A STAS domain gives a binder an awkward surface to hold: greasy side chains sit beside acids, bases and small polar groups. A helix laid across it must bury its apolar side chains while placing each charge near an opposite one. The target here is a STAS domain-containing protein from Streptomyces, and the binder is a small helical protein. Every structure and every binding outcome below was calculated; none was measured in a laboratory.

Target sequence: MTERPESSVSTRHDTAADLSVTHRGPVPVVAAAGSLDADNVDELQTALADACASGAAADPSAPFGPRVRTVLDLSGLHFADSSVLHVLLESQRQHRATGKQLVVCGPFRPVVHRLFDVTGTAEFFDLSEDLETALSAAR
Starting binder sequence: SEEAREEIREIRRRLEEVDERFRREIRELRESGEPSEERLRRIMEEFDDAILEIYRGIIRFYFEEGGDEEEFRELLRALNRFRRRYVREVRRIR

On the target, L85, L89, L115, V118 and F124 offer apolar surface. D39, D42, D81, E90 and E123 are acidic, R93 and R114 are basic, and S82, H86 and T119 add polar character. The binder meets this site with its second and third helices. In each trial, one or more changes were made to the working design, the best predicted binder up to that point.

## Trial 1: D48N/R56Q/E69Y

In the binder's second helix, D48 formed a salt bridge with the target's R114 and hydrogen bonds with S82, despite lying near the like-charged D81. R56 hydrogen-bonded to the backbone of V118 and packed against T119. E69, in the third helix, only grazed R93. The mutant was a far poorer predicted binder, so the working design stayed unchanged. Its pose was too uncertain to read new contacts from. Losing the negative charge of D48 beside R114 may have contributed, but the three changes cannot be separated.

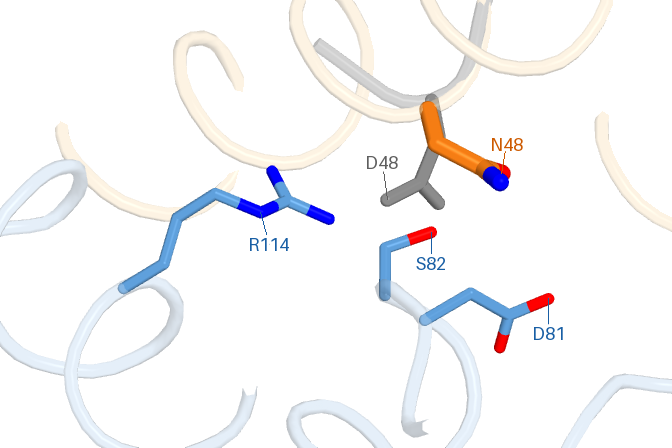
D48N laid onto the earlier design's pose, with the old side chain in gray, the new one in orange and the target's D81, S82 and R114 in blue. Each close-up shows one of several predicted models, with close polar atoms joined by dashes; the text goes by what most predictions agree on, which may be fewer bonds.

## Trial 2: F63K/V87A

F63, near the end of the second helix, lay against the target's F124, while V87 in the third helix packed against A38. With both changed, the mutant was a better predicted binder and became the working design, carrying K63 and A87 forward. K63 now hydrogen-bonded to the backbone of G120, and A87 made only light contact with A38. Binder residue I59 lost its packing against F124. The polar reach of lysine probably suited this edge, though V87A was not tested apart from it.

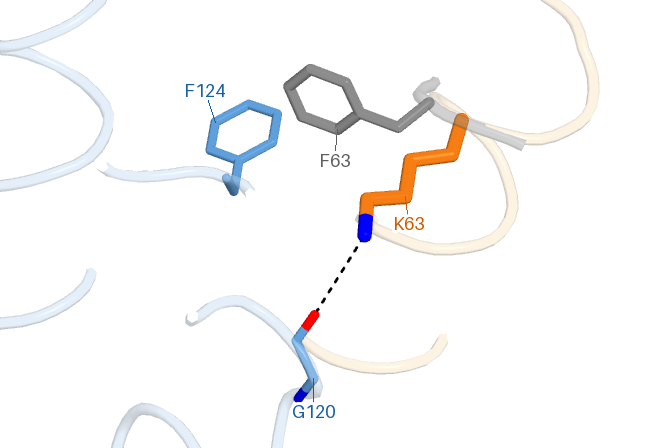
F63K beside the target's G120 and F124.

## Trial 3: L52N/R56M/R73Q

L52 filled an apolar spot between the target's S82, L115 and T119. R56 rested on T119, and R73 lay along R93, a residue of its own charge. This mutant was a far poorer predicted binder, and none of its changes was kept. No reliable pose emerged to show where the new side chains went. Putting a polar amide where L52 had met L115 is a plausible part of the loss.

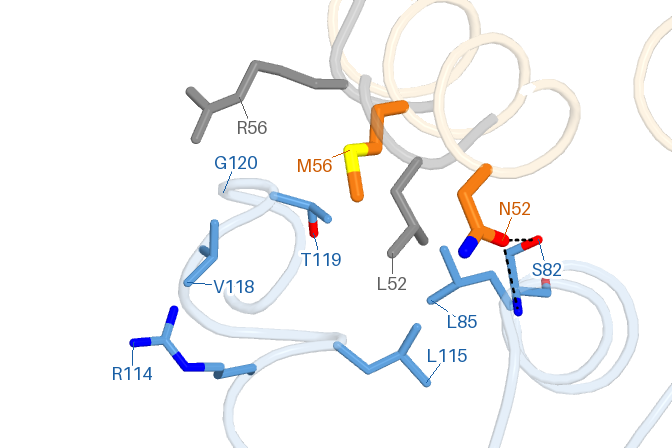
L52N and R56M among the target's S82, L85, R114, L115, V118, T119 and G120.

## Trial 4: D48H/I51G/R73Y

D48 again supplied the R114 salt bridge and the S82 hydrogen bonds. I51 touched S82 only lightly, and R73 packed against R93. The mutant proved a far poorer predicted binder, leaving the working design as it was. The new contacts could not be placed with confidence. Histidine lacks aspartate's negative charge, which may matter near R114; glycine also tends to loosen a helix, so the cause remains shared.

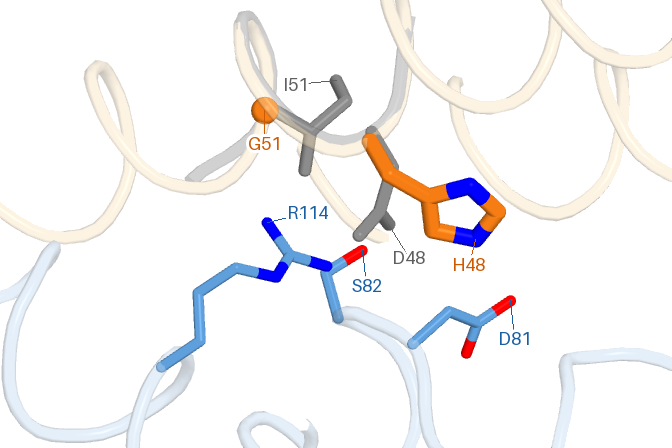
D48H and I51G laid onto the earlier design's pose, near the target's D81, S82 and R114.

## Trial 5: Y55M/R83M/A87M

Y55 sat at the middle of the second helix's contact face, against the target's S82, L85, H86 and L89. R83 packed against S82 and S83, and A87 lightly met A38. As a predicted binder, the mutant was far poorer, and the working design kept all three original residues. The model offered no trustworthy placement for the methionines. Loss of tyrosine's aromatic ring and hydroxyl is one likely factor among the three changes.

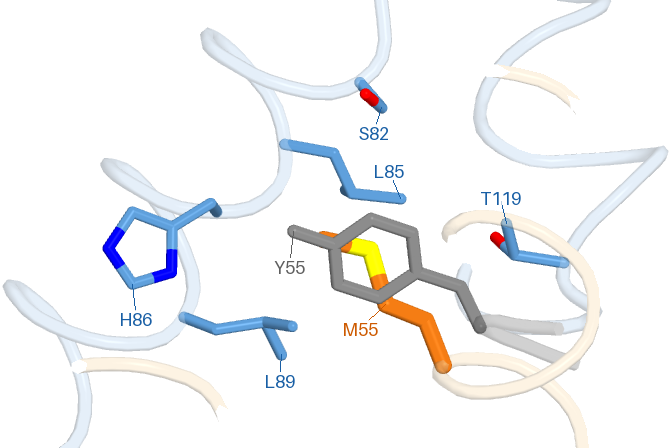
Y55M with the target's S82, L85, H86, L89 and T119.

## Trial 6: I43V/D49E/R83F

I43 had no steady contact with the target. D49 formed a salt bridge with R114, and R83 packed against S82 and S83. The mutant was a poorer predicted binder, though not drastically so, and was set aside. E49 kept the salt bridge, while F83 kept its serine contacts and added H86. Binder residues L76, Y86 and A87 also gained packing. These contacts do not explain the decline.

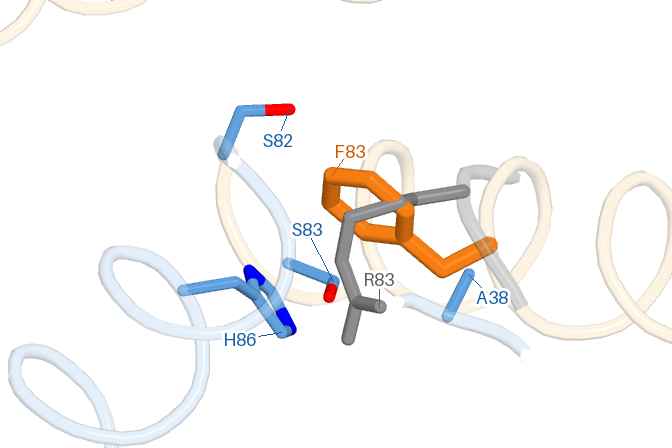
R83F near the target's A38, S82, S83 and H86, with the old binder laid onto the new pose.

## Trial 7: D48M/R56Q/E69S

The same trio of positions as in the first trial changed again: D48 at R114 and S82, R56 against T119, and E69 at the fringe of R93. The result was a far poorer predicted binder, so nothing was carried forward. Its interface could not be modelled reliably. Methionine can neither carry aspartate's charge nor replace its hydrogen bonds with S82, a probable contribution to the loss.

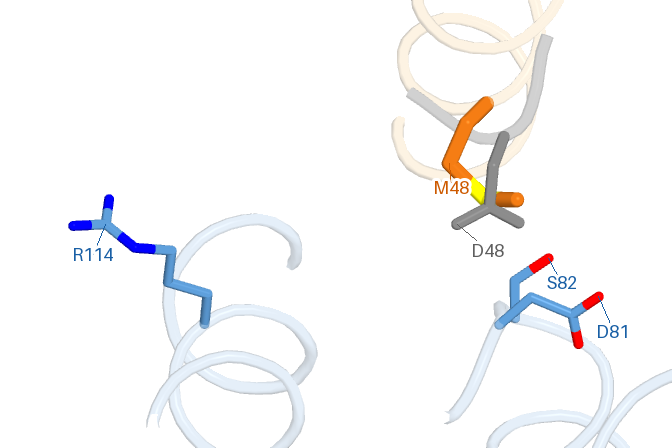
D48M with the target's D81, S82 and R114.

## Trial 8: L52Y/Y62I/R91K

L52 packed against S82, L115 and T119, Y62 against F124, and R91 formed a salt bridge with D39. Once changed, these residues gave a far poorer predicted binder; the working design was retained. The mutant's contacts were not resolved with confidence. Tyrosine is much larger than leucine and may have been too bulky for the space L52 occupied, but the other two changes could also have contributed.

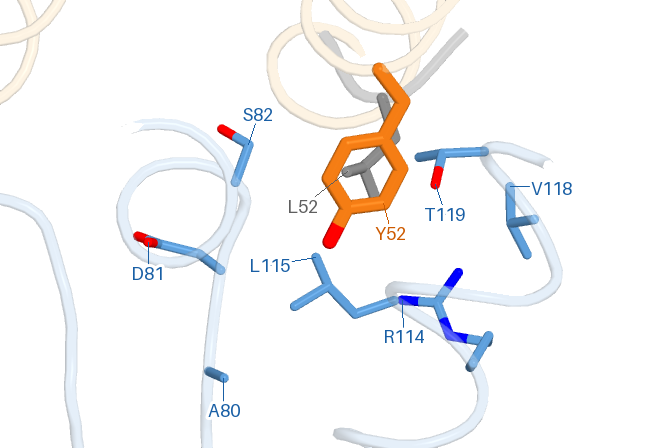
L52Y among the target's A80, D81, S82, R114, L115, V118 and T119.

## Trial 9: E16R/N80Y/R84K

E16, in the first helix, did not touch the target. N80 packed against H86 and hydrogen-bonded to it, while R84 made slight contact with A38 and D42. The mutant was a better predicted binder, and R16, Y80 and K84 joined the working design. Y80 packed against V41, S83 and H86 and hydrogen-bonded to D42. K84 formed a salt bridge with D42 and a hydrogen bond to the backbone of A38. Elsewhere, K63 paired with E123, R73 with E90 and R83 with D81. A larger aromatic side chain and better charge pairing probably helped together.

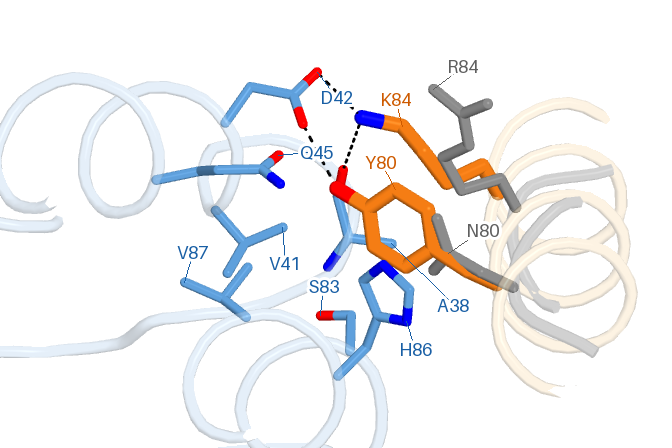
N80Y and R84K around the target's A38, V41, D42, Q45, S83, H86 and V87.

## Trial 10: L52E/R56K/R77K

L52 still packed against S82, L115 and T119, R56 against T119, and R77 brushed H86. This mutant was a far poorer predicted binder and was not adopted. No dependable set of new contacts was available. Glutamate would bring a charge to the apolar side of L115, a likely penalty, although the two arginine-to-lysine changes were not tested alone.

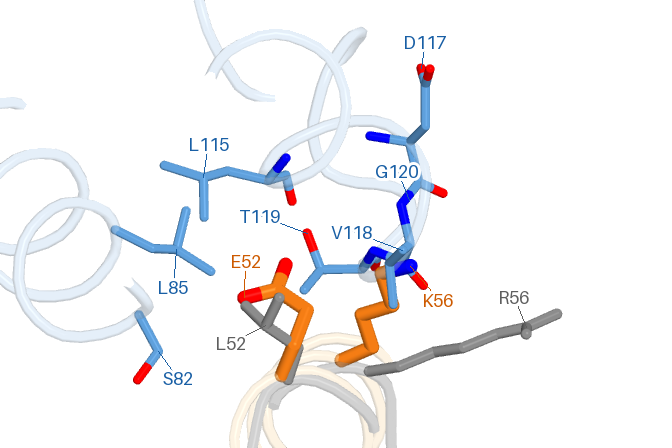
L52E and R56K laid onto the earlier design's pose, near the target's S82, L85, L115, D117, V118, T119 and G120.

## Trial 11: Y55E/Y80M/R83Y

Y55 packed against S82, L85, L89 and T119. Y80 covered V41, S83 and H86 while hydrogen-bonding to D42, and R83 paired with D81 and hydrogen-bonded to S82. With all three changed, the mutant was a far poorer predicted binder, and the working design held. The modelled pose was too unsure to interpret. A charged glutamate in place of Y55, near two leucines, is a reasonable suspect but not a proven one.

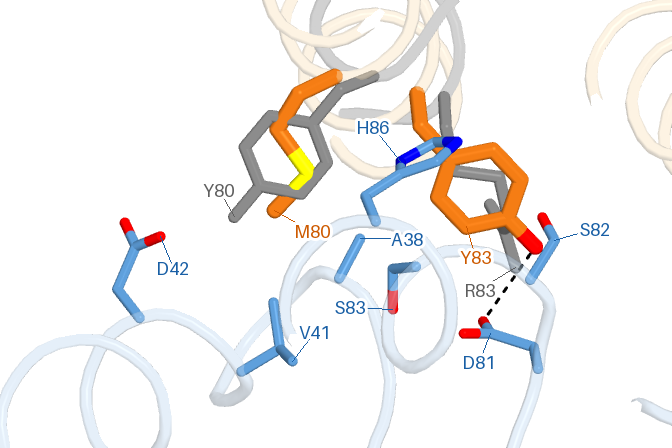
Y80M and R83Y near the target's A38, V41, D42, D81, S82, S83 and H86.

## Trial 12: D48N/D49E

D48 packed against D81 and S82 and hydrogen-bonded to S82, while its neighbor D49 held R114 in a salt bridge. The mutant was a far poorer predicted binder, so both aspartates stayed. This time the interface was clear: N48 kept its hydrogen bonds to S82, and E49 kept the salt bridge. Y80 lost its packing against V41 and S83, and R73 lost its pairing with E90. The missing negative charge at position 48 may have mattered, but the contacts do not fully explain so large a drop.

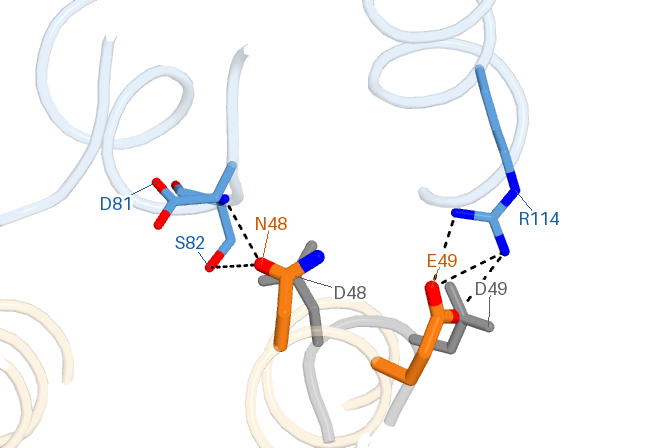
D48N and D49E with the target's D81, S82 and R114.

## Trial 13: R56I/I59M/R73N

R56 packed against T119, I59 against T121, and R73 paired with E90 while lying against R93. The mutant was a far poorer predicted binder, and its changes were dropped. Its new contacts could not be trusted. R56I and R73N both removed positive charge, and the latter gave up the pairing with E90; that may be part of the cause.

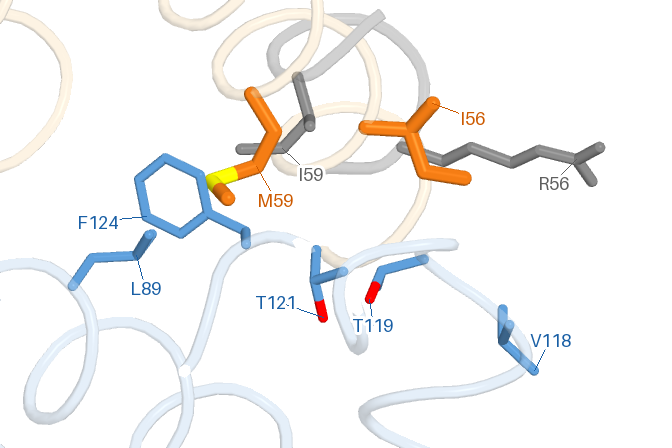
I59M and R56I with the target's L89, V118, T119, T121 and F124.

## Trial 14: D48Q/L52M/R73Y

D48 was hydrogen-bonded to S82, L52 packed against S82, L115 and T119, and R73 bridged to E90. Together the changes made a far poorer predicted binder, and the working design went on unaltered. There was no firm pose to compare. Glutamine is longer than aspartate and uncharged, which may have disturbed the polar contacts; the effect of L52M cannot be isolated.

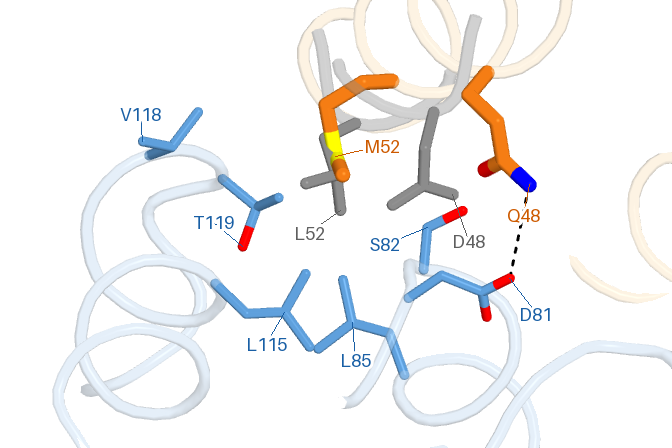
L52M and D48Q near the target's D81, S82, L85, L115, V118 and T119.

## Trial 15: I59A/R73Q/R94L

I59 packed against T121, R73 paired with E90 and lay against R93, and R94, at the binder's tail, had no steady contact. The mutant was a poorer predicted binder, so the working design remained. A59 now met F124, and Q73 stayed against R93 without the E90 salt bridge. K63 gained a hydrogen bond to the backbone of G120, but Y80 lost its packing against V41 and S83. The lost charge pair at E90 may have outweighed the gain.

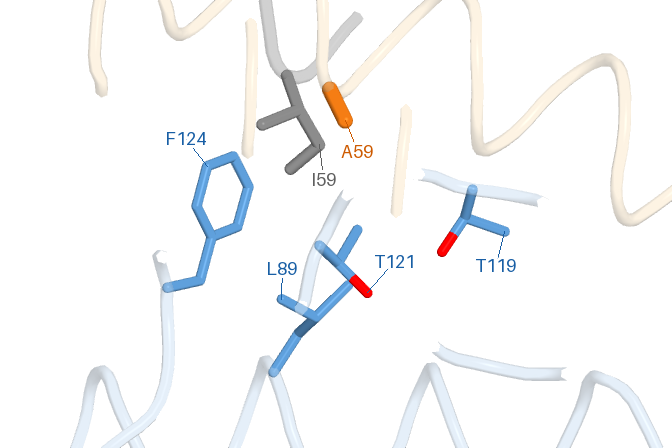
I59A with the target's L89, T119, T121 and F124.

## Trial 16: Y55W/L76N

Y55 packed against S82, L85, L89 and T119, and L76 in the third helix met L89. The mutant was a far poorer predicted binder, and neither change was kept. The model could not settle on a dependable interface. Tryptophan is aromatic but bulkier than tyrosine and lacks its hydroxyl, while asparagine is a polar substitute for leucine; either could have contributed.

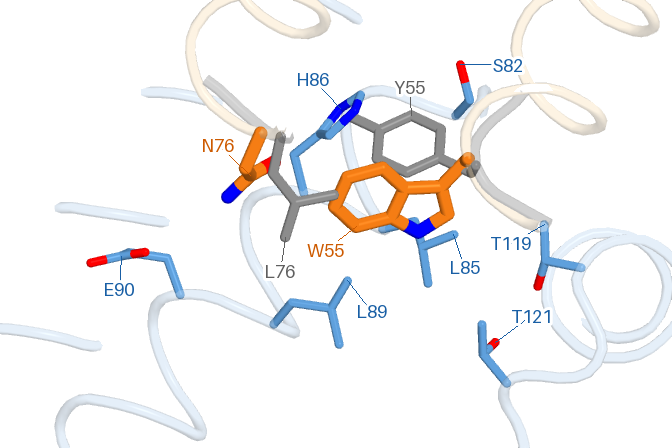
Y55W and L76N among the target's S82, L85, H86, L89, E90, T119 and T121.

## Trial 17: R60Q/R73F/R83F

R60 had no steady contact. R73 paired with E90 and packed against R93, and R83 paired with D81 and hydrogen-bonded to S82. The mutant was a better predicted binder, and Q60, F73 and F83 entered the working design. F73 packed against L89, E90 and R93, and F83 against A38, D81 and S83. Y55 regained contact with H86, including a hydrogen bond, though D48 and I51 lost packing against S82. Added aromatic packing probably offset the lost salt bridges.

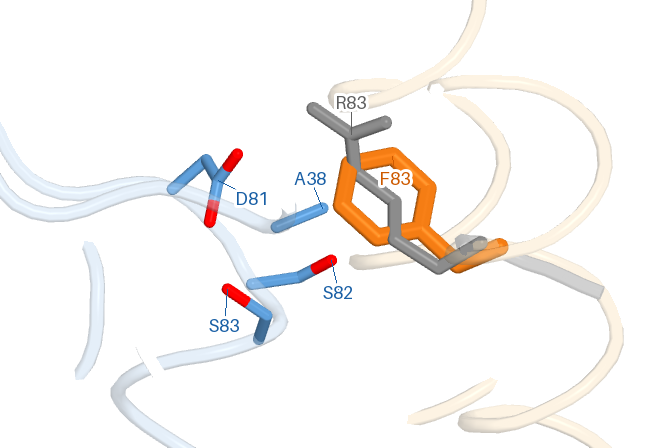
R83F with the target's A38, D81, S82 and S83.

## Trial 18: I26R/D49E

I26, in the first helix, did not touch the target, and D49 formed a salt bridge with R114. The mutant was an equally good predicted binder, to within a negligible difference, so the working design was not replaced. E49 made only faint contact with R114, while binder residues E69 and E70 formed salt bridges with R96 and R93. Those new charge pairs may have compensated for the weakened one.

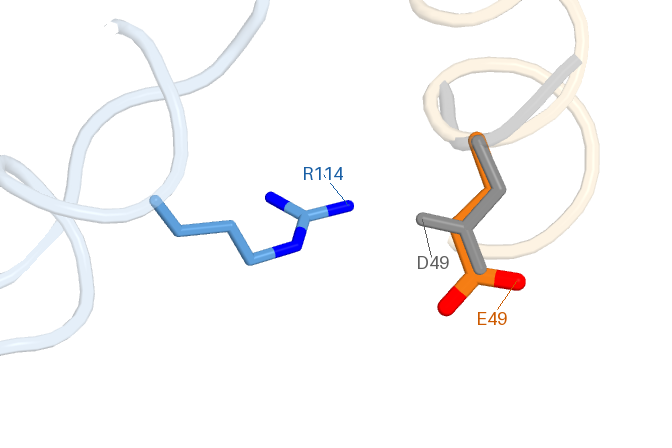
D49E beside the target's R114.

## The final design

The best predicted binder was the mutant from Trial 17. It carried E16R, R60Q, F63K, R73F, N80Y, R83F, R84K and V87A, and was far better than the starting design by prediction.

Final binder sequence: SEEAREEIREIRRRLREVDERFRREIRELRESGEPSEERLRRIMEEFDDAILEIYRGIIQFYKEEGGDEEEFFELLRALYRFFKRYAREVRRIR

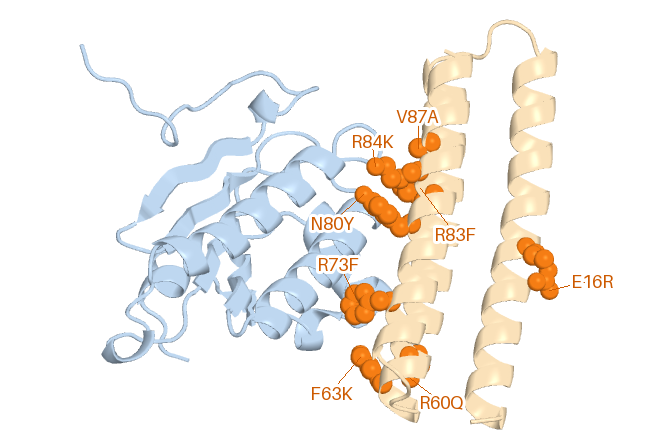
The whole final complex, with the target in pale blue, the binder in pale orange and the side chains that differ from the start as orange spheres.

## What this target wants from a binder

The predictions favor an acidic side chain at position 48, close to S82 and R114. Every replacement tried there fared far worse, and the pair of trials containing D49E points toward D48N as the costly change in Trial 12, though the backgrounds differed. Position 49 appears more tolerant of glutamate.

Position 52 favors leucine against L115 and T119: polar, charged, larger and flexible replacements all came with large losses, always alongside other changes. The same caution applies to Y55, which spans S82, L85 and H86, and to R56, beside V118 and T119; keeping both is the safer choice.

At the edges, the predictions favor lysine at position 63 for G120 and E123, tyrosine at 80 for V41, H86 and D42, and a basic residue at 84 for D42. Phenylalanine at 73 and 83 was favored as a pair in the later design, yet R83F had accompanied a decline earlier, so its value may depend on its surroundings. The main things to avoid are removing the acid at 48, disturbing the L52 and Y55 core, and judging a change by its new contacts alone.